# Swapping residues in an antibody Fv against a 14-3-3 protein

The target is a 14-3-3 domain-containing protein from Euteleostomi.

Target sequence: MTQPRNSLVQKARLAEQAERYDDMAAAMKSVTELNEALSNEERNLLSVAYKNVVGARRSSWRVISSIEQKTSTDGNEKKIEMVRAYREKIEKELEAVCQDVLNLLDNFLIKNCSDTQHETGPSRLVLVCSKTSLMSMAMAFKPLGQLC

Starting Fv, numbered sequentially along each chain: VH: QVQLQQSDAELVKPGASVKISCKASGYTFTDDAFHWAKQKPEQGLEWIGYIDPKDGITKYNEKFKGKATLTADKSSSTAYMQLNSLTSEDSAVYFCKRFFPDHWGQGTTLTVSS VL: DIQMTQSPASLSVSVGETVTITCRASENIDDELAWYQQKQGKSPQLLVYAADDLADGVPSRFSGSGSGTQYSLKINSLQSEDFGSYYCQHEFYEPLTFGGGTRLEIK

Predicted starting complex, target first:
């Protein structure tokens, strides 16, 4: 059962105020998947949501990577494995967010642009599934805010 | 005990190519990206690009496209940067680094001399 | 591309003084800014990441601050080992450009 468009947009606004950016991104992903052109506000909500989702994961990744380096010489094999597994979990979450943004761009955002003068290929702003690309994902969010 | 060991200094003629290596130890080679930077004498740092050794994906500063080629060899835990069509403007110290936590190679001095 | 304007280009100060180095981005970089120290003939070393987080092992006399387009590195009670060059770098989107650098010298 799908929510009405206006309810999804309002959910995204509430999620932003509550600093629940995963909920915000899910709501704006659902709005985008309705396959209608987004307003300027809706594009901004989408961009803010995914920026914050990525930012939180990047922060967590830095924390876990630092812990991993400190524990690599402890000899506690079980802790070392647990820390590495947790870092990899965060990396998989970031890869999934990257894929969400790419799918939204490729399947919805670019083709619903009403400006016929933008025949240049979409800027597949650099959602490369790697640690460095995940730290540089802000480029993807500029086209979202500027798209049509 | 993470170490990034770069290849020795190079003295080369204009028009040649050089391949600078960066061997990683003390962590799993495919767990982090390798960035490369250029520093000319008494000048600042320039970001060249990165490679993710897990899948070979690269990104380049547009200024260095065609000049630099980044590769990685998982079997030797070594990242490489090839510089082509060398001129005196390519004379610099070149660094590799992992993205995070912070570890830098010691630098490789390249001198391009007629 | 995001340009990073770093100032001052050089600074001559005495041990014990407090210094501030600034870095201005041509557009918002959302706190994705790092500060590096480079001593003569050595590789750079990370001091601060994410605008205000100290890297492991960095003395607390170093601090980063700022937001949006304006960022600063502050060194309280300068020590003799703090002399060298300082660079900011944004990590927002490619290219990950550096500032022009600040040479910190003993007066």
């Amino acid at each position: 059962m799908t929510q009405p468009r206006n309810s999804l947009v309002q959910k995204a606004r509430l999620a932003e105020q509550a600093e629940r950016y995963d909920d915000m991104a899910a709501a704006m992903k659902s709005v985008t998947e309705l396959n209608e052109a987004l307003s300027n506000e809706e594009r901004n909500l989408l961009s803010v949501a995914y920026k914050n989702v990525v930012g939180a994961r990047r922060s967590s990744w830095r924390v876990i990577s630092s812990i991993e380096q400190k524990t690599s010489t402890d000899g506690n094999e079980k802790k070392i494995e647990m820390v590495r597994a947790y870092r990899e979990k965060i990396e998989k979450e970031l890869e999934a967010v990257c894929q969400d943004v790419l799918n939204l761009l490729d399947n919805f955002l670019i083709k619903n642009c009403s400006d016929t003068q933008h025949e240049t290929g979409p800027s597949r702003l650099v959602l490369v599934c790697s640690k460095t690309s995940l730290m540089s994902m802000a480029m993807a969010f500029k086209p979202l805010g500027q798209l049509c | 005990q993470v170490q990034l060991q770069q290849s020795d200094a190079e003295l080369v003629k204009p028009g040649a190519s050089v391949k600078i290596s960066c061997k990683a130890s003390g962590y799993t080679f495919t767990d982090d990206a390798f960035h490369w930077a250029k520093q000319k004498p008494e000048q600042g740092l320039e970001w060249i690009g990165y490679i993710d050794p897990k899948d070979g994906i690269t990104k380049y500063n547009e200024k260095f496209k065609g000049k630099a080629t980044l590769t990685a060899d998982k079997s030797s835990s070594t990242a490489y940067m090839q510089l082509n069509s060398l001129t005196s403007e390519d004379s610099a110290v070149y660094f590799c680094k992992r993205f995070f936590p912070d570890h830098w190679g010691q630098g490789t001095t390249l001198t391009v001399s007629s | 591309d995001i340009q990073m304007t770093q100032s001052p280009a050089s600074l001559s100060v005495s041990v014990g003084e407090t210094v501030t180095i600034t870095c201005r981005a041509s557009e918002n970089i959302d706190d994705e800014l790092a500060w590096y120290q480079q001593k003569q003939g050595k590789s750079p070393q990370l001091l601060v990441y994410a605008a205000d987080d100290l890297a492991d092992g960095v003395p607390s006399r170093f601090s980063g601050s700022g937001s949006g387009t304006q960022y600063s590195l502050k060194i309280n009670s300068l020590q003799s080992e703090d002399f060298g060059s300082y660079y900011c770098q944004h990590e927002f989107y490619e290219p990950l450009t550096f500032g022009g650098g600040t040479r910190l010298e003993i007066k």

All structures and binding effects described here are computed, not measured.

## Heavy A33S and light D30H/D56M

Heavy Ala33 grazes target Thr132, while light Asp30 and Asp56 form salt bridges with target Lys51 and Lys70. With all three swapped, predicted affinity is far lower than at the start. No reliable pose emerges, but giving up two charge pairs is a plausible cause.

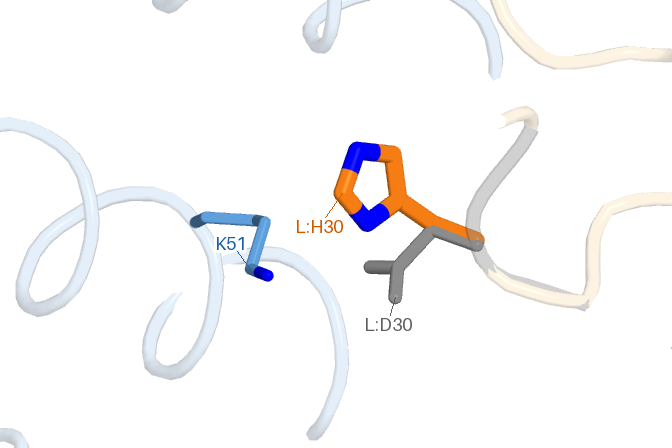
Light D30H overlaid on the earlier pose near target Lys51, with the old side chain gray, the new one orange and the target blue. The close-ups each come from a single predicted structure, whose polar contacts are dashed; the description keeps to bonds found in a majority of the models.

## Heavy H35N/D52T and light F92L

Heavy His35 brushes target Thr132, heavy Asp52 skims target Ser130 and Lys131, and light Phe92 rests on target Ala138. The calculation rates this variant about level with the start, which remains the working design.

The pose shifts. Heavy Thr52 meets target Ser133 and heavy Arg98 hydrogen-bonds to target Gln69, but heavy Asn35 and light Leu92 make little contact, and packing against target Val128 and Lys51 is reduced. Gains and losses may cancel.

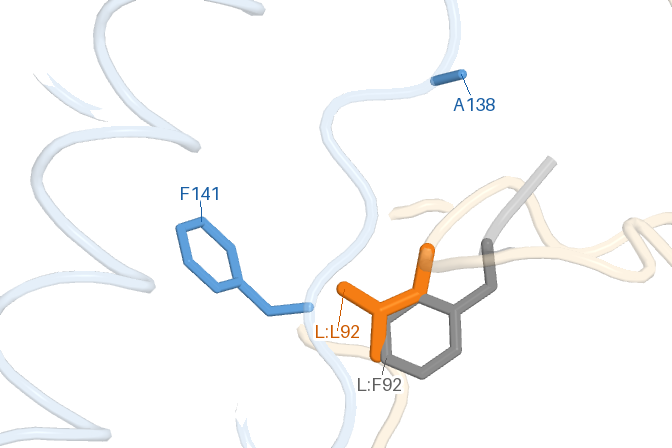
Light F92L with target Ala138 and Phe141.

## Heavy K54Y

Heavy Lys54 pairs with target Glu91. Tyrosine here is strongly disfavored by the calculation, and the complex cannot be placed with confidence. Since this is a lone swap, the salt bridge probably matters: a neutral ring cannot replace lysine's charge.

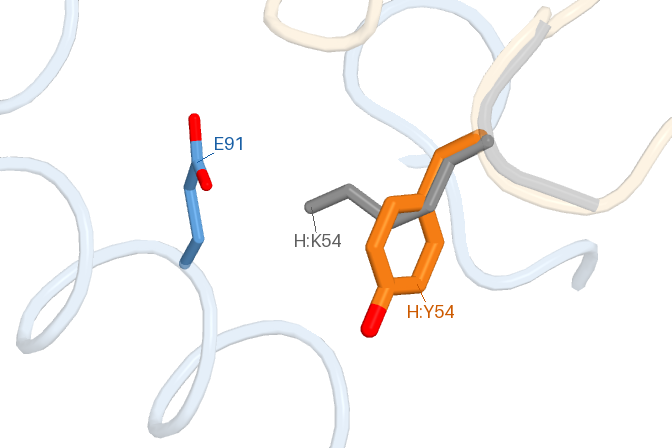
Heavy K54Y overlaid on the earlier pose, beside target Glu91.

## Light L96Y

Light Leu96 has no consistent partner on the target. Swapping in tyrosine leaves predicted affinity essentially unchanged, and leucine stays. The ring lies against target Met135 and its hydroxyl bonds to that residue's backbone, while heavy Phe99 picks up target Leu134. The contacts do not explain why this brings no benefit.

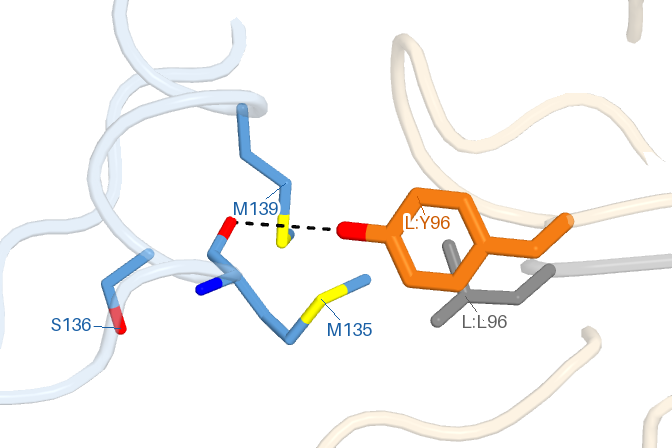
Light L96Y with target Met135, Ser136 and Met139.

## Heavy T30D/H35Y/R98Q

Heavy Thr30, His35 and Arg98 make only glancing contact with target Lys131, Thr132 and Gln69, respectively. Predicted affinity drops sharply, with no trustworthy pose. Such slight contacts hardly account for that; perhaps one of these residues supports the antibody's own loops.

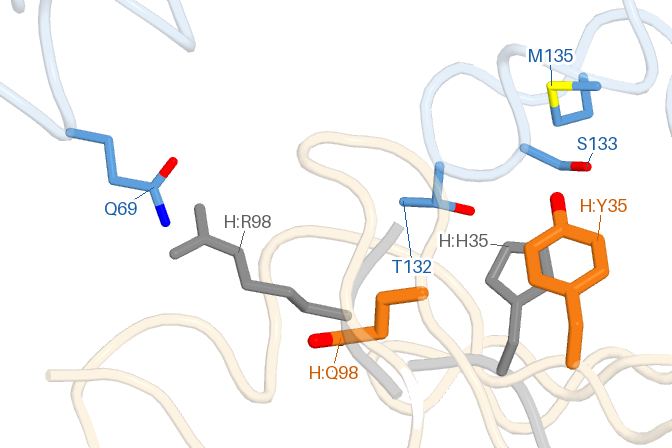
Heavy H35Y/R98Q with target Gln69, Thr132, Ser133 and Met135.

## Heavy A33T/F100L and light L96F

Heavy Phe100 lies across target Trp61, Arg62 and Ser65. Heavy Ala33 just reaches target Thr132, and light Leu96 has no lasting contact. The calculation heavily disfavors the variant and leaves its placement uncertain. Leucine may cover that helix less well than a flat ring, though the other swaps could share the blame.

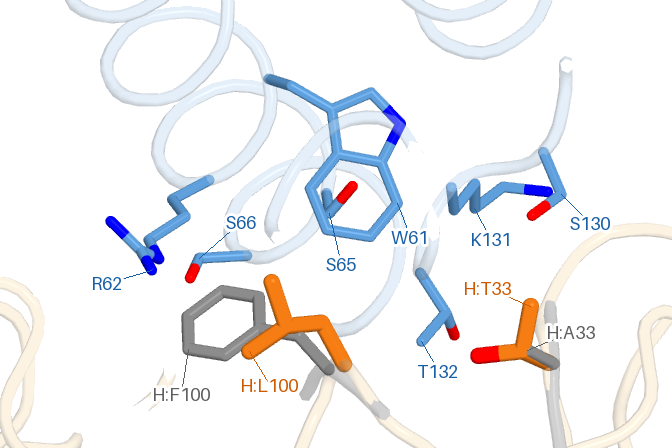
Heavy A33T/F100L overlaid on the earlier pose, near target Trp61, Arg62, Ser65 and Thr132.

## Heavy R98N

Heavy Arg98, at the base of CDR-H3, only brushes target Gln69. Asparagine gives much lower predicted affinity and no dependable pose. Both variants lacking this arginine fare badly, suggesting that its length or charge helps shape the loop.

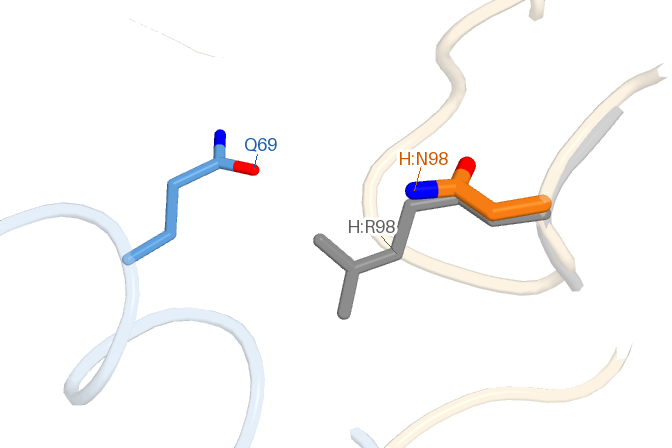
Heavy R98N overlaid on the earlier pose, beside target Gln69.

## Heavy A33T/D55R and light E32Y

Light Glu32 forms salt bridges with target Arg58 and Arg62. Heavy Ala33 grazes target Thr132, and heavy Asp55 has no regular partner. This combination is strongly disfavored by the calculation. Without a credible pose, the likeliest explanation is the loss of an acid serving two arginines, although that swap is not isolated.

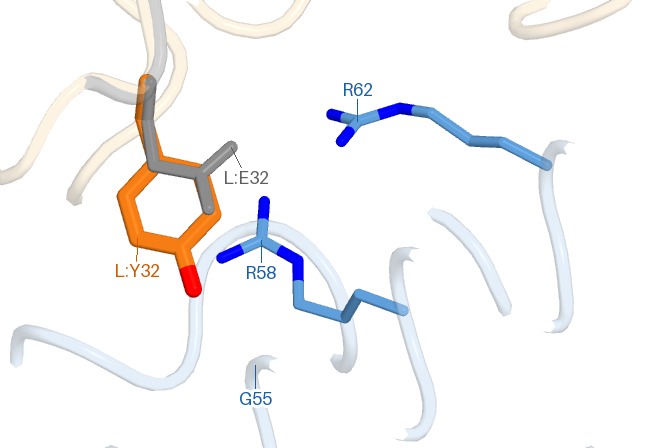
Light E32Y overlaid on the earlier pose, near target Arg58 and Arg62.

## Heavy D31E/K59L/F99S

Heavy Asp31 pairs with target Arg84 and Arg87 and makes a backbone hydrogen bond with Lys131, close to the target's Glu68 and Glu88. Heavy Lys59 leans on target Val128, and heavy Phe99 on target Trp61 and Met135.

Predicted affinity is far lower, and the binding geometry is unresolved. Serine presumably forfeits the ring's packing, and a longer acid may fit poorly among those mixed charges.

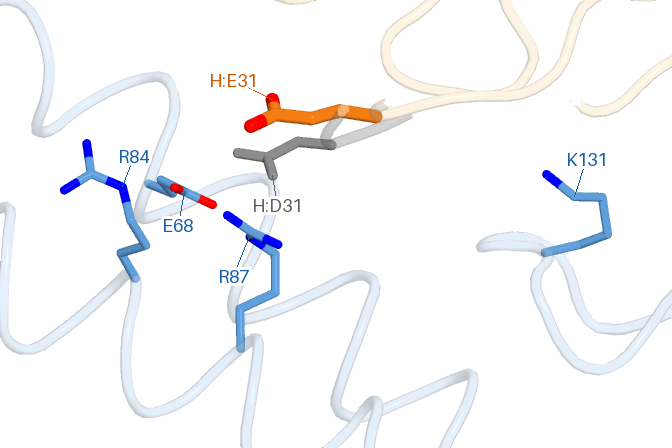
Heavy D31E with target Glu68, Arg84, Arg87 and Lys131.

## Heavy P101Y and light Y93D/E94L

Heavy Pro101 sits against target Ser65 and Gln69. Light Tyr93 contacts target Met139 and Lys142, while light Glu94 touches that methionine and hydrogen-bonds to target Ser136. The calculation disfavors these swaps by a wide margin, finding no convincing pose. Losing proline's rigidity or the CDR-L3 contacts could each be responsible.

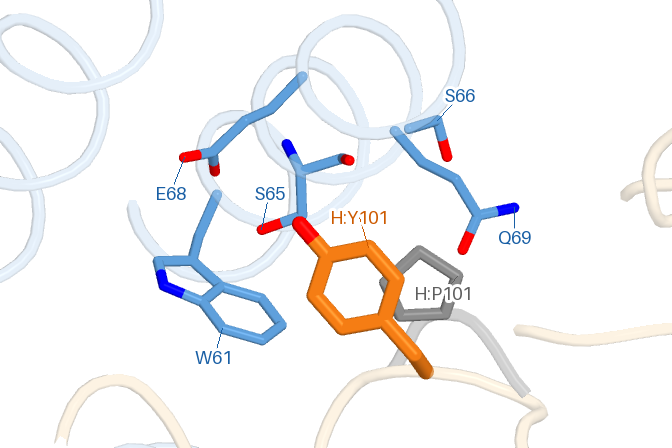
Heavy P101Y overlaid on the earlier pose, near target Ser65, Ser66 and Gln69.

## Heavy D32N

Heavy Asp32, in CDR-H1, rests against target Lys131. With asparagine, predicted affinity is higher, and this variant becomes the working design.

Heavy Asn32 merely grazes target Trp61. Elsewhere, heavy Arg98 gains a hydrogen bond to target Gln69, and heavy Ile57 leaves target Val128. Both changes also appeared in an earlier variant without benefit, so the gain may instead come from removing a negative charge near target Glu68.

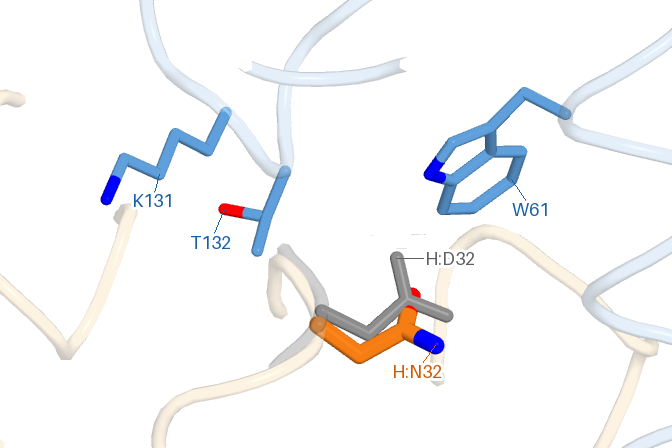
Heavy D32N with target Trp61, Lys131 and Thr132.

## Light E94P

In the new working design, light Glu94 lies against target Met139. Proline makes little difference to predicted affinity and is not kept. It preserves that contact, while light Glu27 gains packing with target Lys142, so the charge at light position 94 seems dispensable.

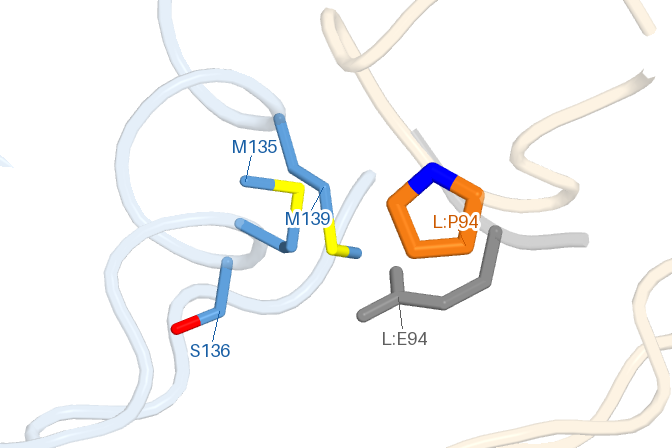
Light E94P with target Met135, Ser136 and Met139.

## Heavy F99Y and light F92L/L96Y

Heavy Phe99 contacts target Trp61 and Met135; light Phe92 and Leu96 now touch target Lys142 and Met135, respectively. The calculation shows no clear preference, so the working design stands.

Heavy Tyr99 keeps target Trp61 and hydrogen-bonds to target Arg62. Neither new light residue holds a contact, however, and heavy Tyr50 loses target Ser133 while light Glu91 loses target Met135. These losses may offset the new bond.

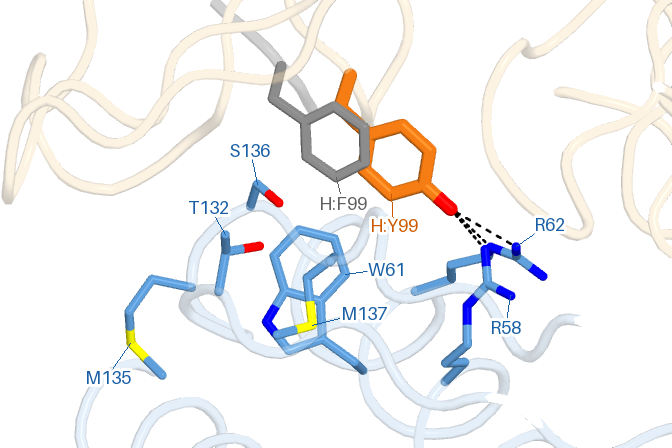
Heavy F99Y with target Trp61, Arg62 and Met135.

## Heavy T28I/N32Y/F99Y

Heavy Thr28 touches and hydrogen-bonds to target Arg84, heavy Asn32 skims target Trp61, and heavy Phe99 spans target Trp61 and Met135. This variant is favored by the calculation, and all three swaps enter the working design.

Heavy Tyr32 settles against target Trp61 and hydrogen-bonds to target Glu68. Heavy Ile28 keeps the packing but not the hydrogen bond, and heavy Tyr99 retains both partners. Heavy His103 gains a hydrogen bond to target Gln69, while light Glu91 loses its salt bridge to target Arg62. Heavy Tyr32, offering a ring to the indole and a hydroxyl to the acid, is an attractive explanation, but no variant tests it alone.

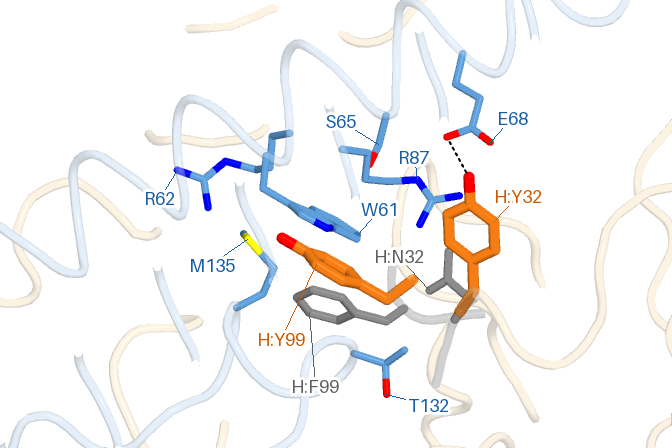
Heavy N32Y/F99Y with target Trp61, Glu68 and Met135.

## Heavy Y32W/F100L and light Y93N

Heavy Tyr32 engages target Trp61 and Glu68, heavy Phe100 covers target Trp61 and Arg62, and light Tyr93 now lies on target Ala138 and Ala140. Predicted affinity falls steeply, and the swaps are dropped. There is no reliable pose to inspect, but tryptophan lacks tyrosine's hydroxyl and the other swaps remove rings, so several contacts probably suffer together.

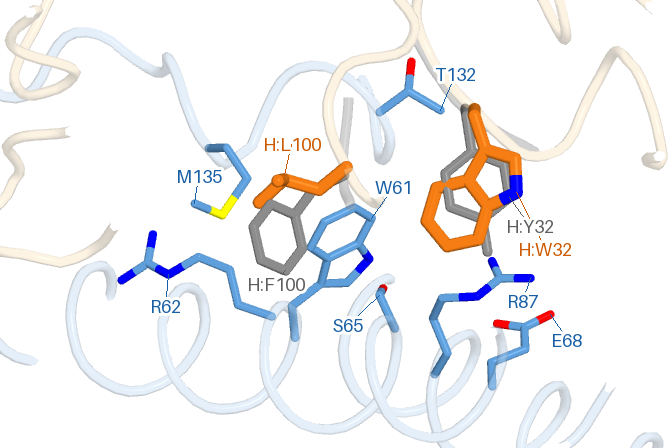
Heavy Y32W/F100L overlaid on the earlier pose, near target Trp61, Arg62 and Glu68.

## Heavy T28I/D32Y/F99Y in the whole complex

The best design overall carries heavy T28I/D32Y/F99Y and the original light chain. Its predicted affinity is far higher than that of the start, with moderate confidence in the modelled interface.

Final sequence: VH: QVQLQQSDAELVKPGASVKISCKASGYIFTDYAFHWAKQKPEQGLEWIGYIDPKDGITKYNEKFKGKATLTADKSSSTAYMQLNSLTSEDSAVYFCKRYFPDHWGQGTTLTVSS VL: DIQMTQSPASLSVSVGETVTITCRASENIDDELAWYQQKQGKSPQLLVYAADDLADGVPSRFSGSGSGTQYSLKINSLQSEDFGSYYCQHEFYEPLTFGGGTRLEIK

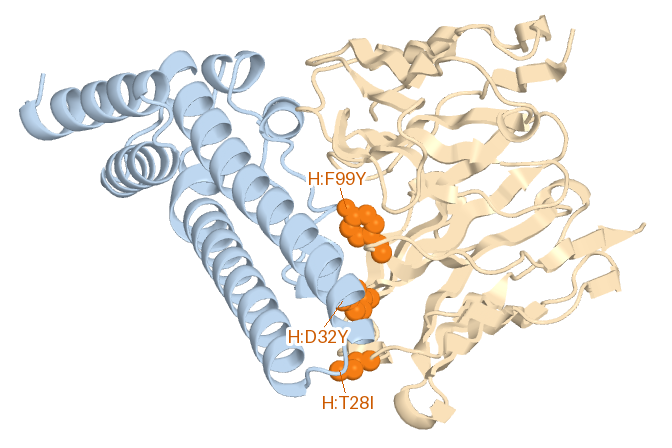
The final complex, with the target pale blue, the binder pale orange and the heavy T28I/D32Y/F99Y side chains as orange spheres.

The predictions favor aromatic residues around target Trp61: tyrosine at heavy 32, tyrosine or phenylalanine at heavy 99, and phenylalanine at heavy 100, with heavy Pro101 against the same helix. Around that core they favor complementary charges, with heavy Asp31 facing target Arg87, light Glu32 facing target Arg58 and Arg62, and light Asp30 and Asp56 facing target Lys51 and Lys70. Most of this evidence comes from combined swaps.

Single swaps argue for keeping heavy Lys54 and Arg98 and avoiding aspartate at heavy 32. Light 92, 94 and 96 tolerate some change without predicted gain. Above all, the calculation disfavors variants that strip the CDR-H3 rings or neutralize the acids paired with target Lys51, Arg58, Arg62 and Lys70.